Variants of an antibody Fv against a putative adenylate kinase

The target was a putative adenylate kinase from Methanosarcina mazei.

Target sequence: MLIGLTGTPGTGKTSVSKLLEKRRGWKVVYLNDLIKEEHLYSEVDEERDSVIADMELIRERLSGILEEEKGQHAEKAKVNGEEKENITIIESHLAHYITDIVIVLRAYPPELKKRLEKRGYSEEKINENAEAESIDLILAEAFEWCKKVFEVNTTGRTAEETLGDVEKIIDYILAGKENELQEYIPGSLDWIDSVP

Starting Fv, with VH and VL each numbered sequentially: VH: EVQLVQSGAEVKKPGASVKVSCKASGYTFTEYEIHWVRQAPGQGLEWIGWINAGRDYERYNQKFKGRATLTADTSTSTAYLELSSLRSEDTAVYYCARHGRYTPLDYWGQGTLVTVSS VL: DIVMTQSPDSLAVSLGERATINCKSSQSVLFSSHNKNYLAWYQQKPGQPPKLLIYWASTRESGVPDRFSGSGSGTDFTLTISSLQAEDVAVYYCQQYYSLKTFGQGTKVEIK

In silico complex, binder last:
Amino acid sequence: MLIGLTGTPGTGKTSVSKLLEKRRGWKVVYLNDLIKEEHLYSEVDEERDSVIADMELIRERLSGILEEEKGQHAEKAKVNGEEKENITIIESHLAHYITDIVIVLRAYPPELKKRLEKRGYSEEKINENAEAESIDLILAEAFEWCKKVFEVNTTGRTAEETLGDVEKIIDYILAGKENELQEYIPGSLDWIDSVP
Amino acid sequence: EVQLVQSGAEVKKPGASVKVSCKASGYTFTEYEIHWVRQAPGQGLEWIGWINAGRDYERYNQKFKGRATLTADTSTSTAYLELSSLRSEDTAVYYCARHGRYTPLDYWGQGTLVTVSS
Amino acid sequence: DIVMTQSPDSLAVSLGERATINCKSSQSVLFSSHNKNYLAWYQQKPGQPPKLLIYWASTRESGVPDRFSGSGSGTDFTLTISSLQAEDVAVYYCQQYYSLKTFGQGTKVEIK
């Protein structure tokens, strides 16, 4: 099962993903690292120290990773007598372009600004990301690309508290209890007025 | 073939409300956003808002907040724009348009002329 | 709101000649995390709805002739018609779809 963890930069995707690996032992693919390390891009932007991701190469590579994980999981289940579902998390602000199930992390834009300031982002990039969050940019794109979209508000919460919400969402999906995830259905957050 | 078919022209008095329909076909209605855009006579395009019927999710241009209401009926694959407290400045052709998967407004309805006159 | 300003307001071009339309946004429409410019161009002929020509600043929509091209990044964008045809007489709009989906005022293209 492939689950995307997406959101605007600064919403806590990486912190939560590392905690998921540690606590649950689920495979996490850090997509931005994979793209660079395996050359899954069509061109390089030297000026911005960035790459133009190639979504077809990414999908092909992820398909291969998923088949490899499926084989290894089945082998472990035979040896250990376990019947647990194989989970792979795709961590990226691009994850919603490639997964059918996505969890979108959200943060109140003034708080997002503070988080990004601590990371040393330029004022221009901080404002860009705060505006993107205020207009639901990532969430709106997730609606277009994904069959199942869940929303987690990280405002005023620790990475461990956010982890609890993400774990609940995944555990309920595995149990066939998606219908009970009402508190994570998107649409309750409207932050358009939160930035100038 | 993707099609958006809108309701017919309307004539309204100031202060009334109008409800324009947009019936979608040729794609899965609940997987795409419907945007509403208007064009006053001889003027440019003005974005009103969007709705995703499958997500029960809508957003508005602040100029229209409180006057515009976007709804959808998934059983008939129809989106609606209701505009209240009409003024003469609201005289325009009202378009619905689909937001594509990687594209902005890729398919447009034929437009609905709303005339507000006393 | 991101204000989109087109220039010129109207343009007369001889058949087969190049037409160039400029669009400026009041702030950047490049979302650097995606490395994408959220800018589109539309063509509107009289009595018809607008038609999508270009998205992501430079990507041509399916079925659009290759004489139409888009360029630019950040705040400055250009639509070019390399060899104007009679059927290209229309009003052209740029649109940002980054924040609140605003349009330029339009540029009318006519045969000279």

All structures described here, and all gains, losses and neutral effects, were computed rather than measured.

As a variant of the starting design, VL Phe31 to Trp, in CDR-L1, was predicted to be a weaker binder. The phenyl ring had rested against target Glu128, Ala132 and Leu137, whereas the Trp variant could not be placed reliably. The larger indole may have been too bulky for this site. Phe was retained.

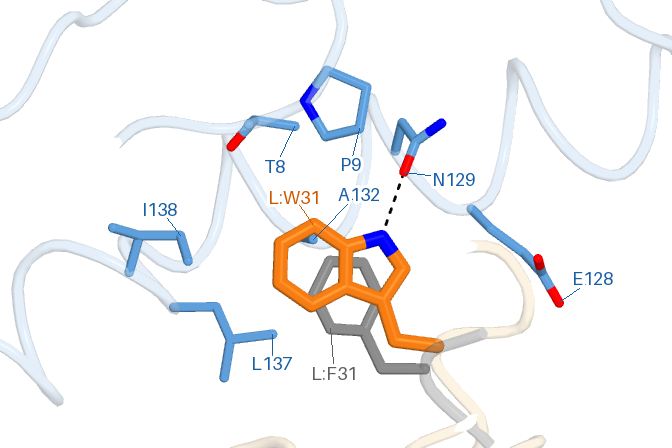
VL Phe31 to Trp near target Glu128, Asn129, Ala132 and Leu137, with the old side chain in gray, the new one in orange and target residues in blue. Throughout, dashed lines are the polar contacts of just the one model drawn; the description keeps to bonds found in a majority of the models.

With VL Phe31 changed to His instead, predicted binding appeared diminished, though with some doubt. The model again found no dependable binding geometry. A smaller, more polar ring may have replaced the hydrophobic packing poorly, and the edit was set aside.

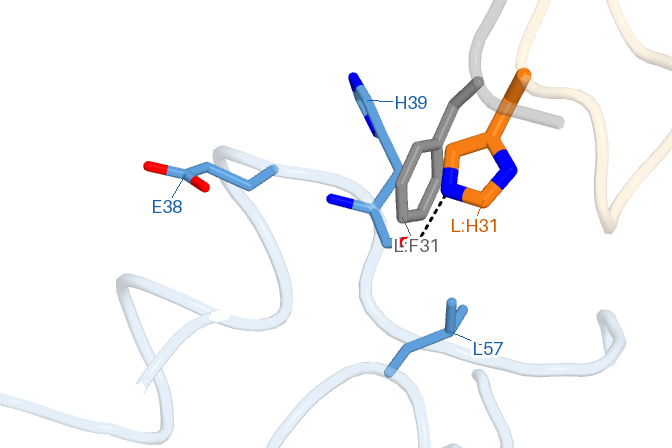
VL Phe31 to His, with the old binder overlaid on the new pose and target Glu38, His39 and Leu57 drawn.

When VL Phe31 to Tyr was tried, modelled binding rose. Tyr preserved the packing against target Glu128, Ala132 and Leu137 and added a hydrogen bond to target Asn129. Elsewhere, VH Tyr57 gained contact with target Pro186. The site seemed to suit a six-membered aromatic ring with a hydroxyl able to reach a polar neighbor. This variant became the best design so far.

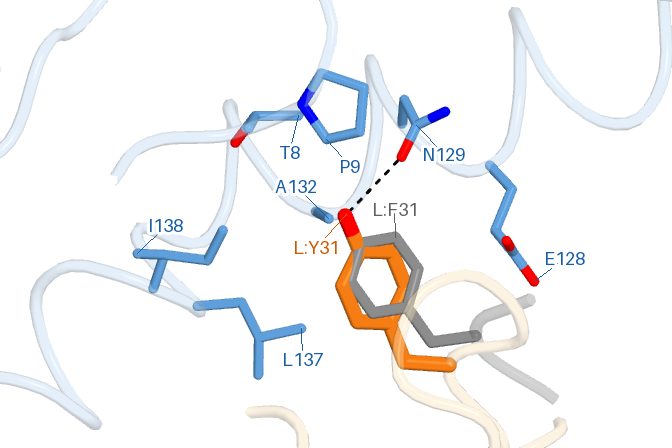
VL Phe31 to Tyr, shown with target Glu128, Asn129, Ala132 and Leu137.

A variant combining VL Tyr31 to Asn, VL Asn35 to Ile and VL Lys101 to His was predicted to be a far weaker binder than the best design so far. It gave up the aromatic ring at VL 31 as well as VL Asn35, which had hydrogen-bonded to target Asp45 and lain against target Ile52. VL Lys101, in CDR-L3, had made no consistent contact. The new arrangement was uncertain, and although the two CDR-L1 edits were plausible causes, none of the three was tested alone. All were discarded.

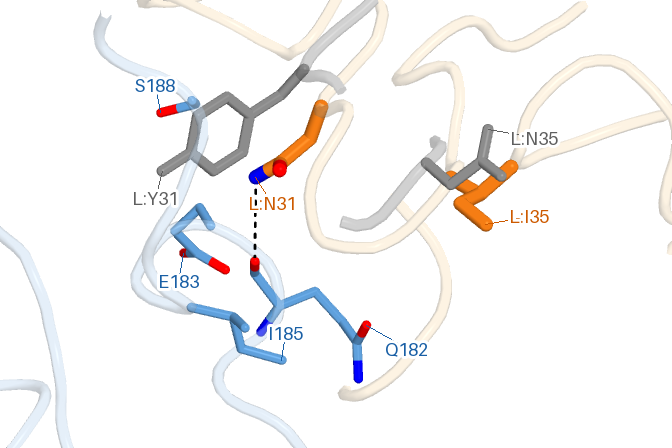
VL Tyr31 to Asn and VL Asn35 to Ile, with the old binder overlaid on the new pose and target Gln182, Glu183, Ile185 and Ser188 drawn.

In the presence of VH Arg59 to Lys, in CDR-H2, computed binding appeared greatly diminished. Arg had formed a salt bridge with target Asp136, and the Lys variant had no well-defined position on the target. Because the positive charge was conserved, the loss suggested a need for the reach or the flat, multidentate hydrogen bonding of the guanidinium group. Arg was kept.

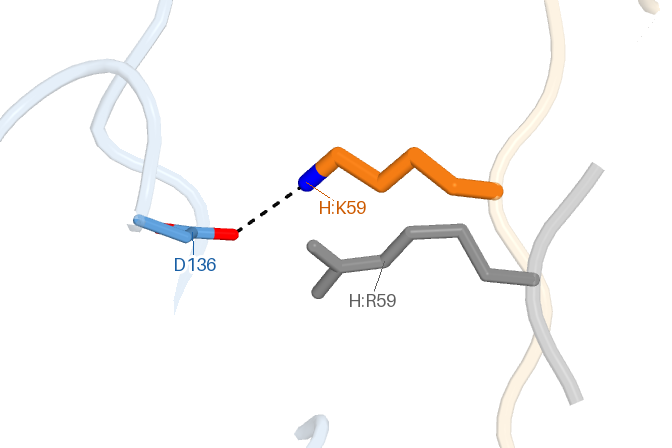
VH Arg59 to Lys, shown with target Asp136.

When VH Arg55 to Phe, VH Gly100 to Arg and VL Lys36 to Val were tried together, modelled binding dropped sharply. VH Arg55, in CDR-H2, had hydrogen-bonded to the backbone of target Phe143 and Cys146 while lying against Phe143. VH Gly100, in CDR-H3, had only grazed target Glu144, and VL Lys36, in CDR-L1, had no persistent target partner. Lost hydrogen bonds or crowding at the former glycine might have contributed, but no reliable complex emerged and the effects could not be separated. None of the edits was adopted.

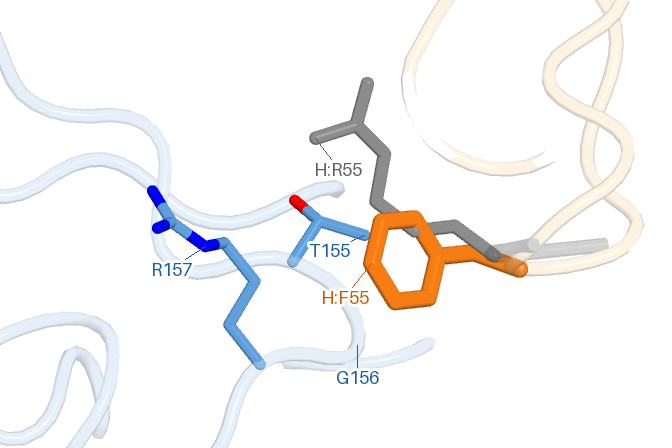
VH Arg55 to Phe, with the old binder overlaid on the new pose and target Thr155, Gly156 and Arg157 drawn.

The variant pairing VH Tyr102 to Asp with VL Lys101 to Arg was a stronger predicted binder than the best design so far. In CDR-H3, Asp lay against target Trp145 as Tyr had, while neither Lys nor Arg at VL 101 engaged the target consistently. Neighboring VH Arg101 gained a hydrogen bond to the backbone of target Glu144 and packing against target Trp145, whereas VH Tyr57, VL His34 and VL Tyr38 lost some contact. Better seating of CDR-H3 was a possible explanation, but neither edit could be credited individually. Both were carried forward.

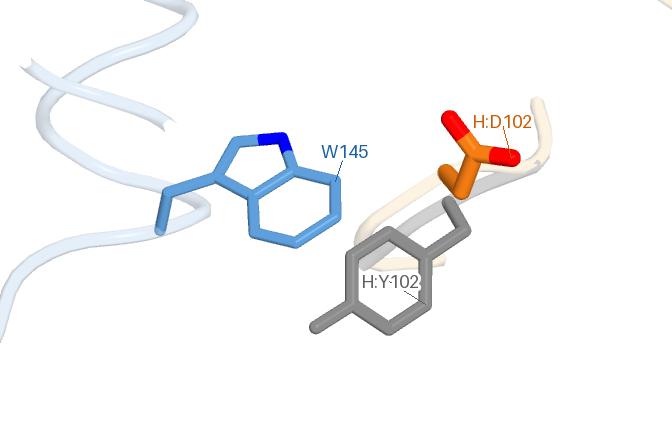
VH Tyr102 to Asp, with the old binder overlaid on the new pose and target Trp145 drawn.

In the presence of VH Arg55 to Ile, predicted binding appeared essentially unaffected. Ile maintained the packing against target Phe143, but its side chain could not hydrogen-bond to the target backbone. Bonds from VH Tyr57 to target Asp136 and from VH His99 and Arg101 to target Glu144 also disappeared. In apparent compensation, VH Asn52 bonded to the backbone of target Phe143, VH Trp50 packed against that residue, and VH Glu31 formed a salt bridge with target Lys147. The best design so far kept Arg.

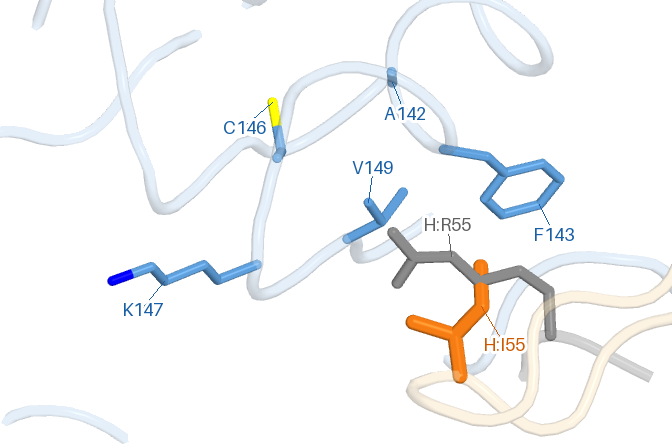
VH Arg55 to Ile, shown with target Phe143, Cys146 and Lys147.

When VH Glu33 to Arg was tried in CDR-H1, modelled binding held about steady. Glu had placed a negative charge close to target Glu144. Arg instead formed a salt bridge with that residue, packed against it and hydrogen-bonded to it through its own backbone. This favorable chemistry may have been offset elsewhere: alongside some gains, VL His34 lost a hydrogen bond to target Glu141 and VL Tyr98 lost packing against target Ile135. The edit was not kept.

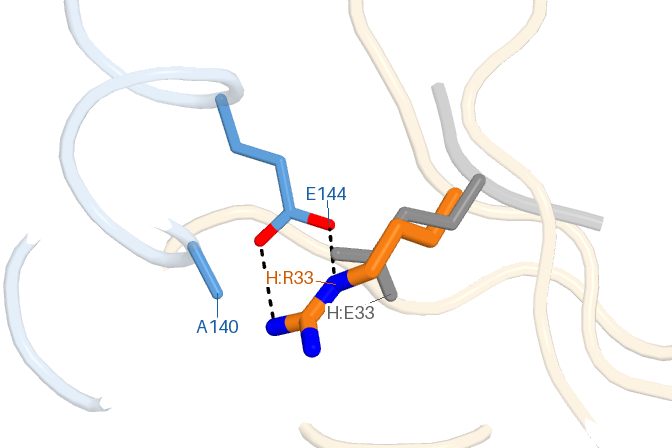
VH Glu33 to Arg, shown with target Ala140 and Glu144.

As a variant of the best design so far, VH Glu33 to Met was predicted to be about equally effective. Met removed the like-charge pairing and made nonpolar contact with target Ala140 and Phe143. Nearby hydrogen bonds shifted, with VH Arg55 losing the backbone of target Phe143 and VH Arg101 moving from the backbone of target Glu144 to that of Trp145. Removing the negative charge therefore seemed insufficient by itself, and Glu remained.

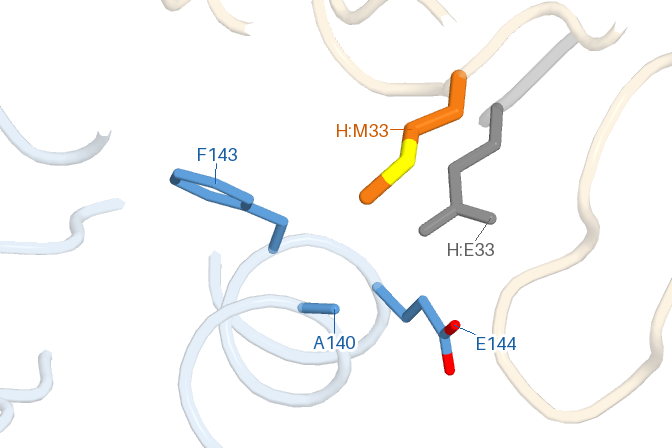
VH Glu33 to Met, shown with target Ala140, Phe143 and Glu144.

In the presence of VH Glu33 to Ser, computed binding appeared enhanced. Ser hydrogen-bonded to target Glu144 through both its hydroxyl and its backbone. VH Arg101 gained packing against the same glutamate and VL His34 regained a bond to the backbone of target His93, although the bonds from VH His99 to target Glu144 and from VL His34 to target Glu141 were lost. Taken with the Arg and Met results, this suggested that a small donor could relieve the repulsion without the cost of accommodating a long side chain. Ser was carried forward.

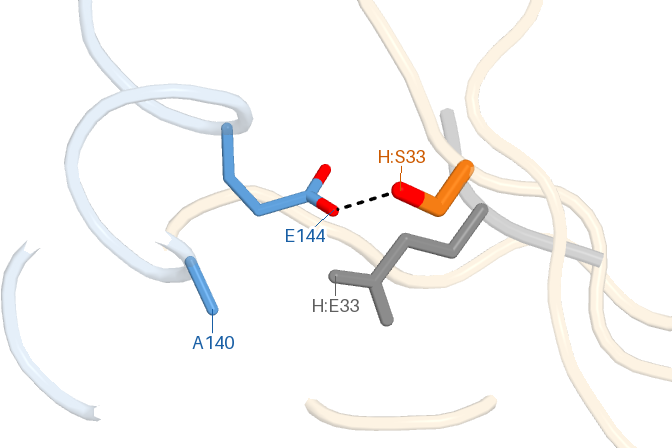
VH Glu33 to Ser, shown with target Ala140 and Glu144.

When VH Arg59 to Gln, VH Arg101 to Gln and VL Ser99 to Phe were tried together, modelled binding dropped. VH Arg59 had paired with target Asp136, bonded to the backbone of Leu189 and lain against Asp190, whereas Gln only brushed target Ile135 and Asp136. VH Gln101 kept a bond from its backbone to target Trp145 but lost the arginine's other contacts, and VH Ser33 no longer bonded to target Glu144. VL Phe99, in CDR-L3, retained contact with target Ile135 and added Ile192. The lost polar interactions may have outweighed this packing, though the variant did not isolate any one edit. It was not pursued.

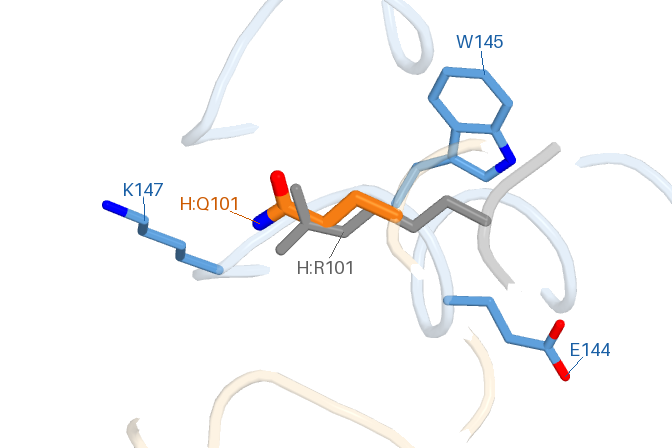
VH Arg101 to Gln, shown with target Glu144, Trp145 and Lys147.

The variant carrying VH Arg101 to Met was a weaker predicted binder than the best design so far. Met lay against target Trp145 and Lys147 but lacked the hydrogen bonds that Arg had made with target Glu144 and Trp145. VH Ser33 again lost its bonds to target Glu144, while VH His35 gained one and VH Glu31 paired with target Lys147. A long nonpolar chain apparently reproduced only part of the arginine's role, and Arg was retained.

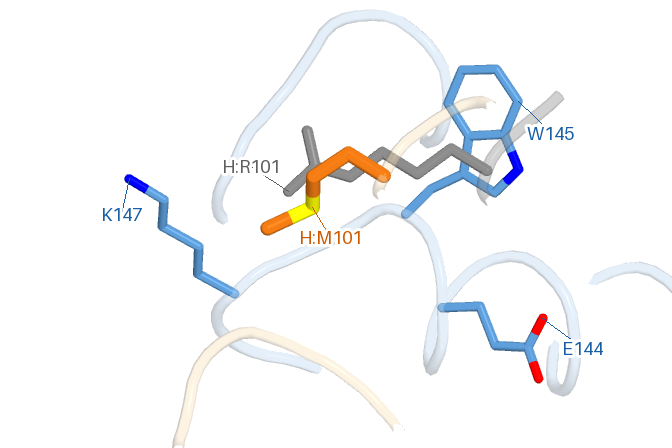
VH Arg101 to Met, shown with target Glu144, Trp145 and Lys147.

In the presence of VL Tyr38 to Arg, in CDR-L1, predicted binding appeared greatly diminished. Tyr had packed against target Leu137 and hydrogen-bonded to target Glu141. Arg formed a salt bridge with Glu141 and a hydrogen bond to target Tyr97, but gave up the leucine contact. VH Ser33 and Arg55 also lost hydrogen bonds, to target Glu144 and Phe143 respectively. The new charge pair seemingly could not make up for the missing ring and the wider rearrangement, and the edit was rejected.

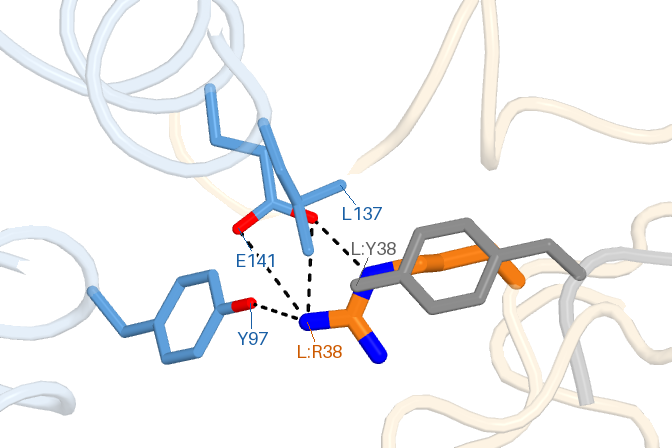
VL Tyr38 to Arg, shown with target Tyr97, Leu137 and Glu141.

The best design overall carried VH Glu33 to Ser, VH Tyr102 to Asp, VL Phe31 to Tyr and VL Lys101 to Arg. It was predicted to bind far better than the starting design, and its interface was modelled with moderate confidence.

Final Fv: VH: EVQLVQSGAEVKKPGASVKVSCKASGYTFTEYSIHWVRQAPGQGLEWIGWINAGRDYERYNQKFKGRATLTADTSTSTAYLELSSLRSEDTAVYYCARHGRDTPLDYWGQGTLVTVSS VL: DIVMTQSPDSLAVSLGERATINCKSSQSVLYSSHNKNYLAWYQQKPGQPPKLLIYWASTRESGVPDRFSGSGSGTDFTLTISSLQAEDVAVYYCQQYYSLRTFGQGTKVEIK

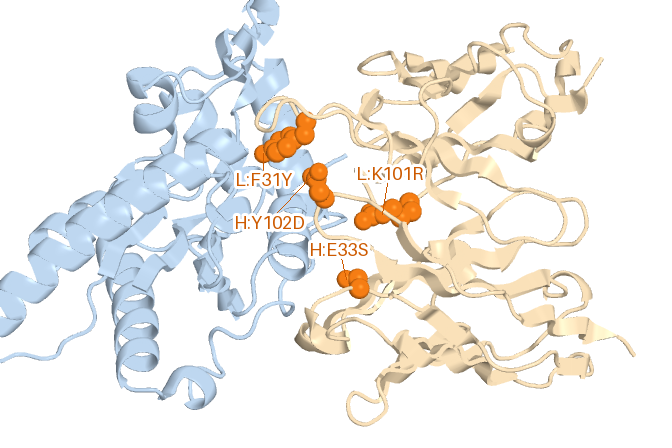
The whole final complex, with the target in pale blue, the binder in pale orange and side chains that differ from the start as orange spheres.

Overall, the predictions favored a binder that met the target's acidic, largely helical surface from Glu128 to Trp145 with hydrogen-bond donors while covering its nonpolar residues. In VL, they favored Tyr31 and Tyr38, which both packed against target Leu137 and bonded to target Asn129 and Glu141 respectively. In VH, they favored Arg59 opposite target Asp136, Arg101 along target Glu144 and Trp145, and a small donor, Ser33, beside target Glu144. VH Asp102 and VL Arg101 were supported only as a pair, and VH 55 accepted either Arg or Ile against target Phe143. The predictions argued against Trp and probably His at VL 31, Lys at VH 59, Met at VH 101, and trading the ring of VL Tyr38 for a positive charge. Even on this acidic surface, an added salt bridge did not by itself ensure better predicted binding.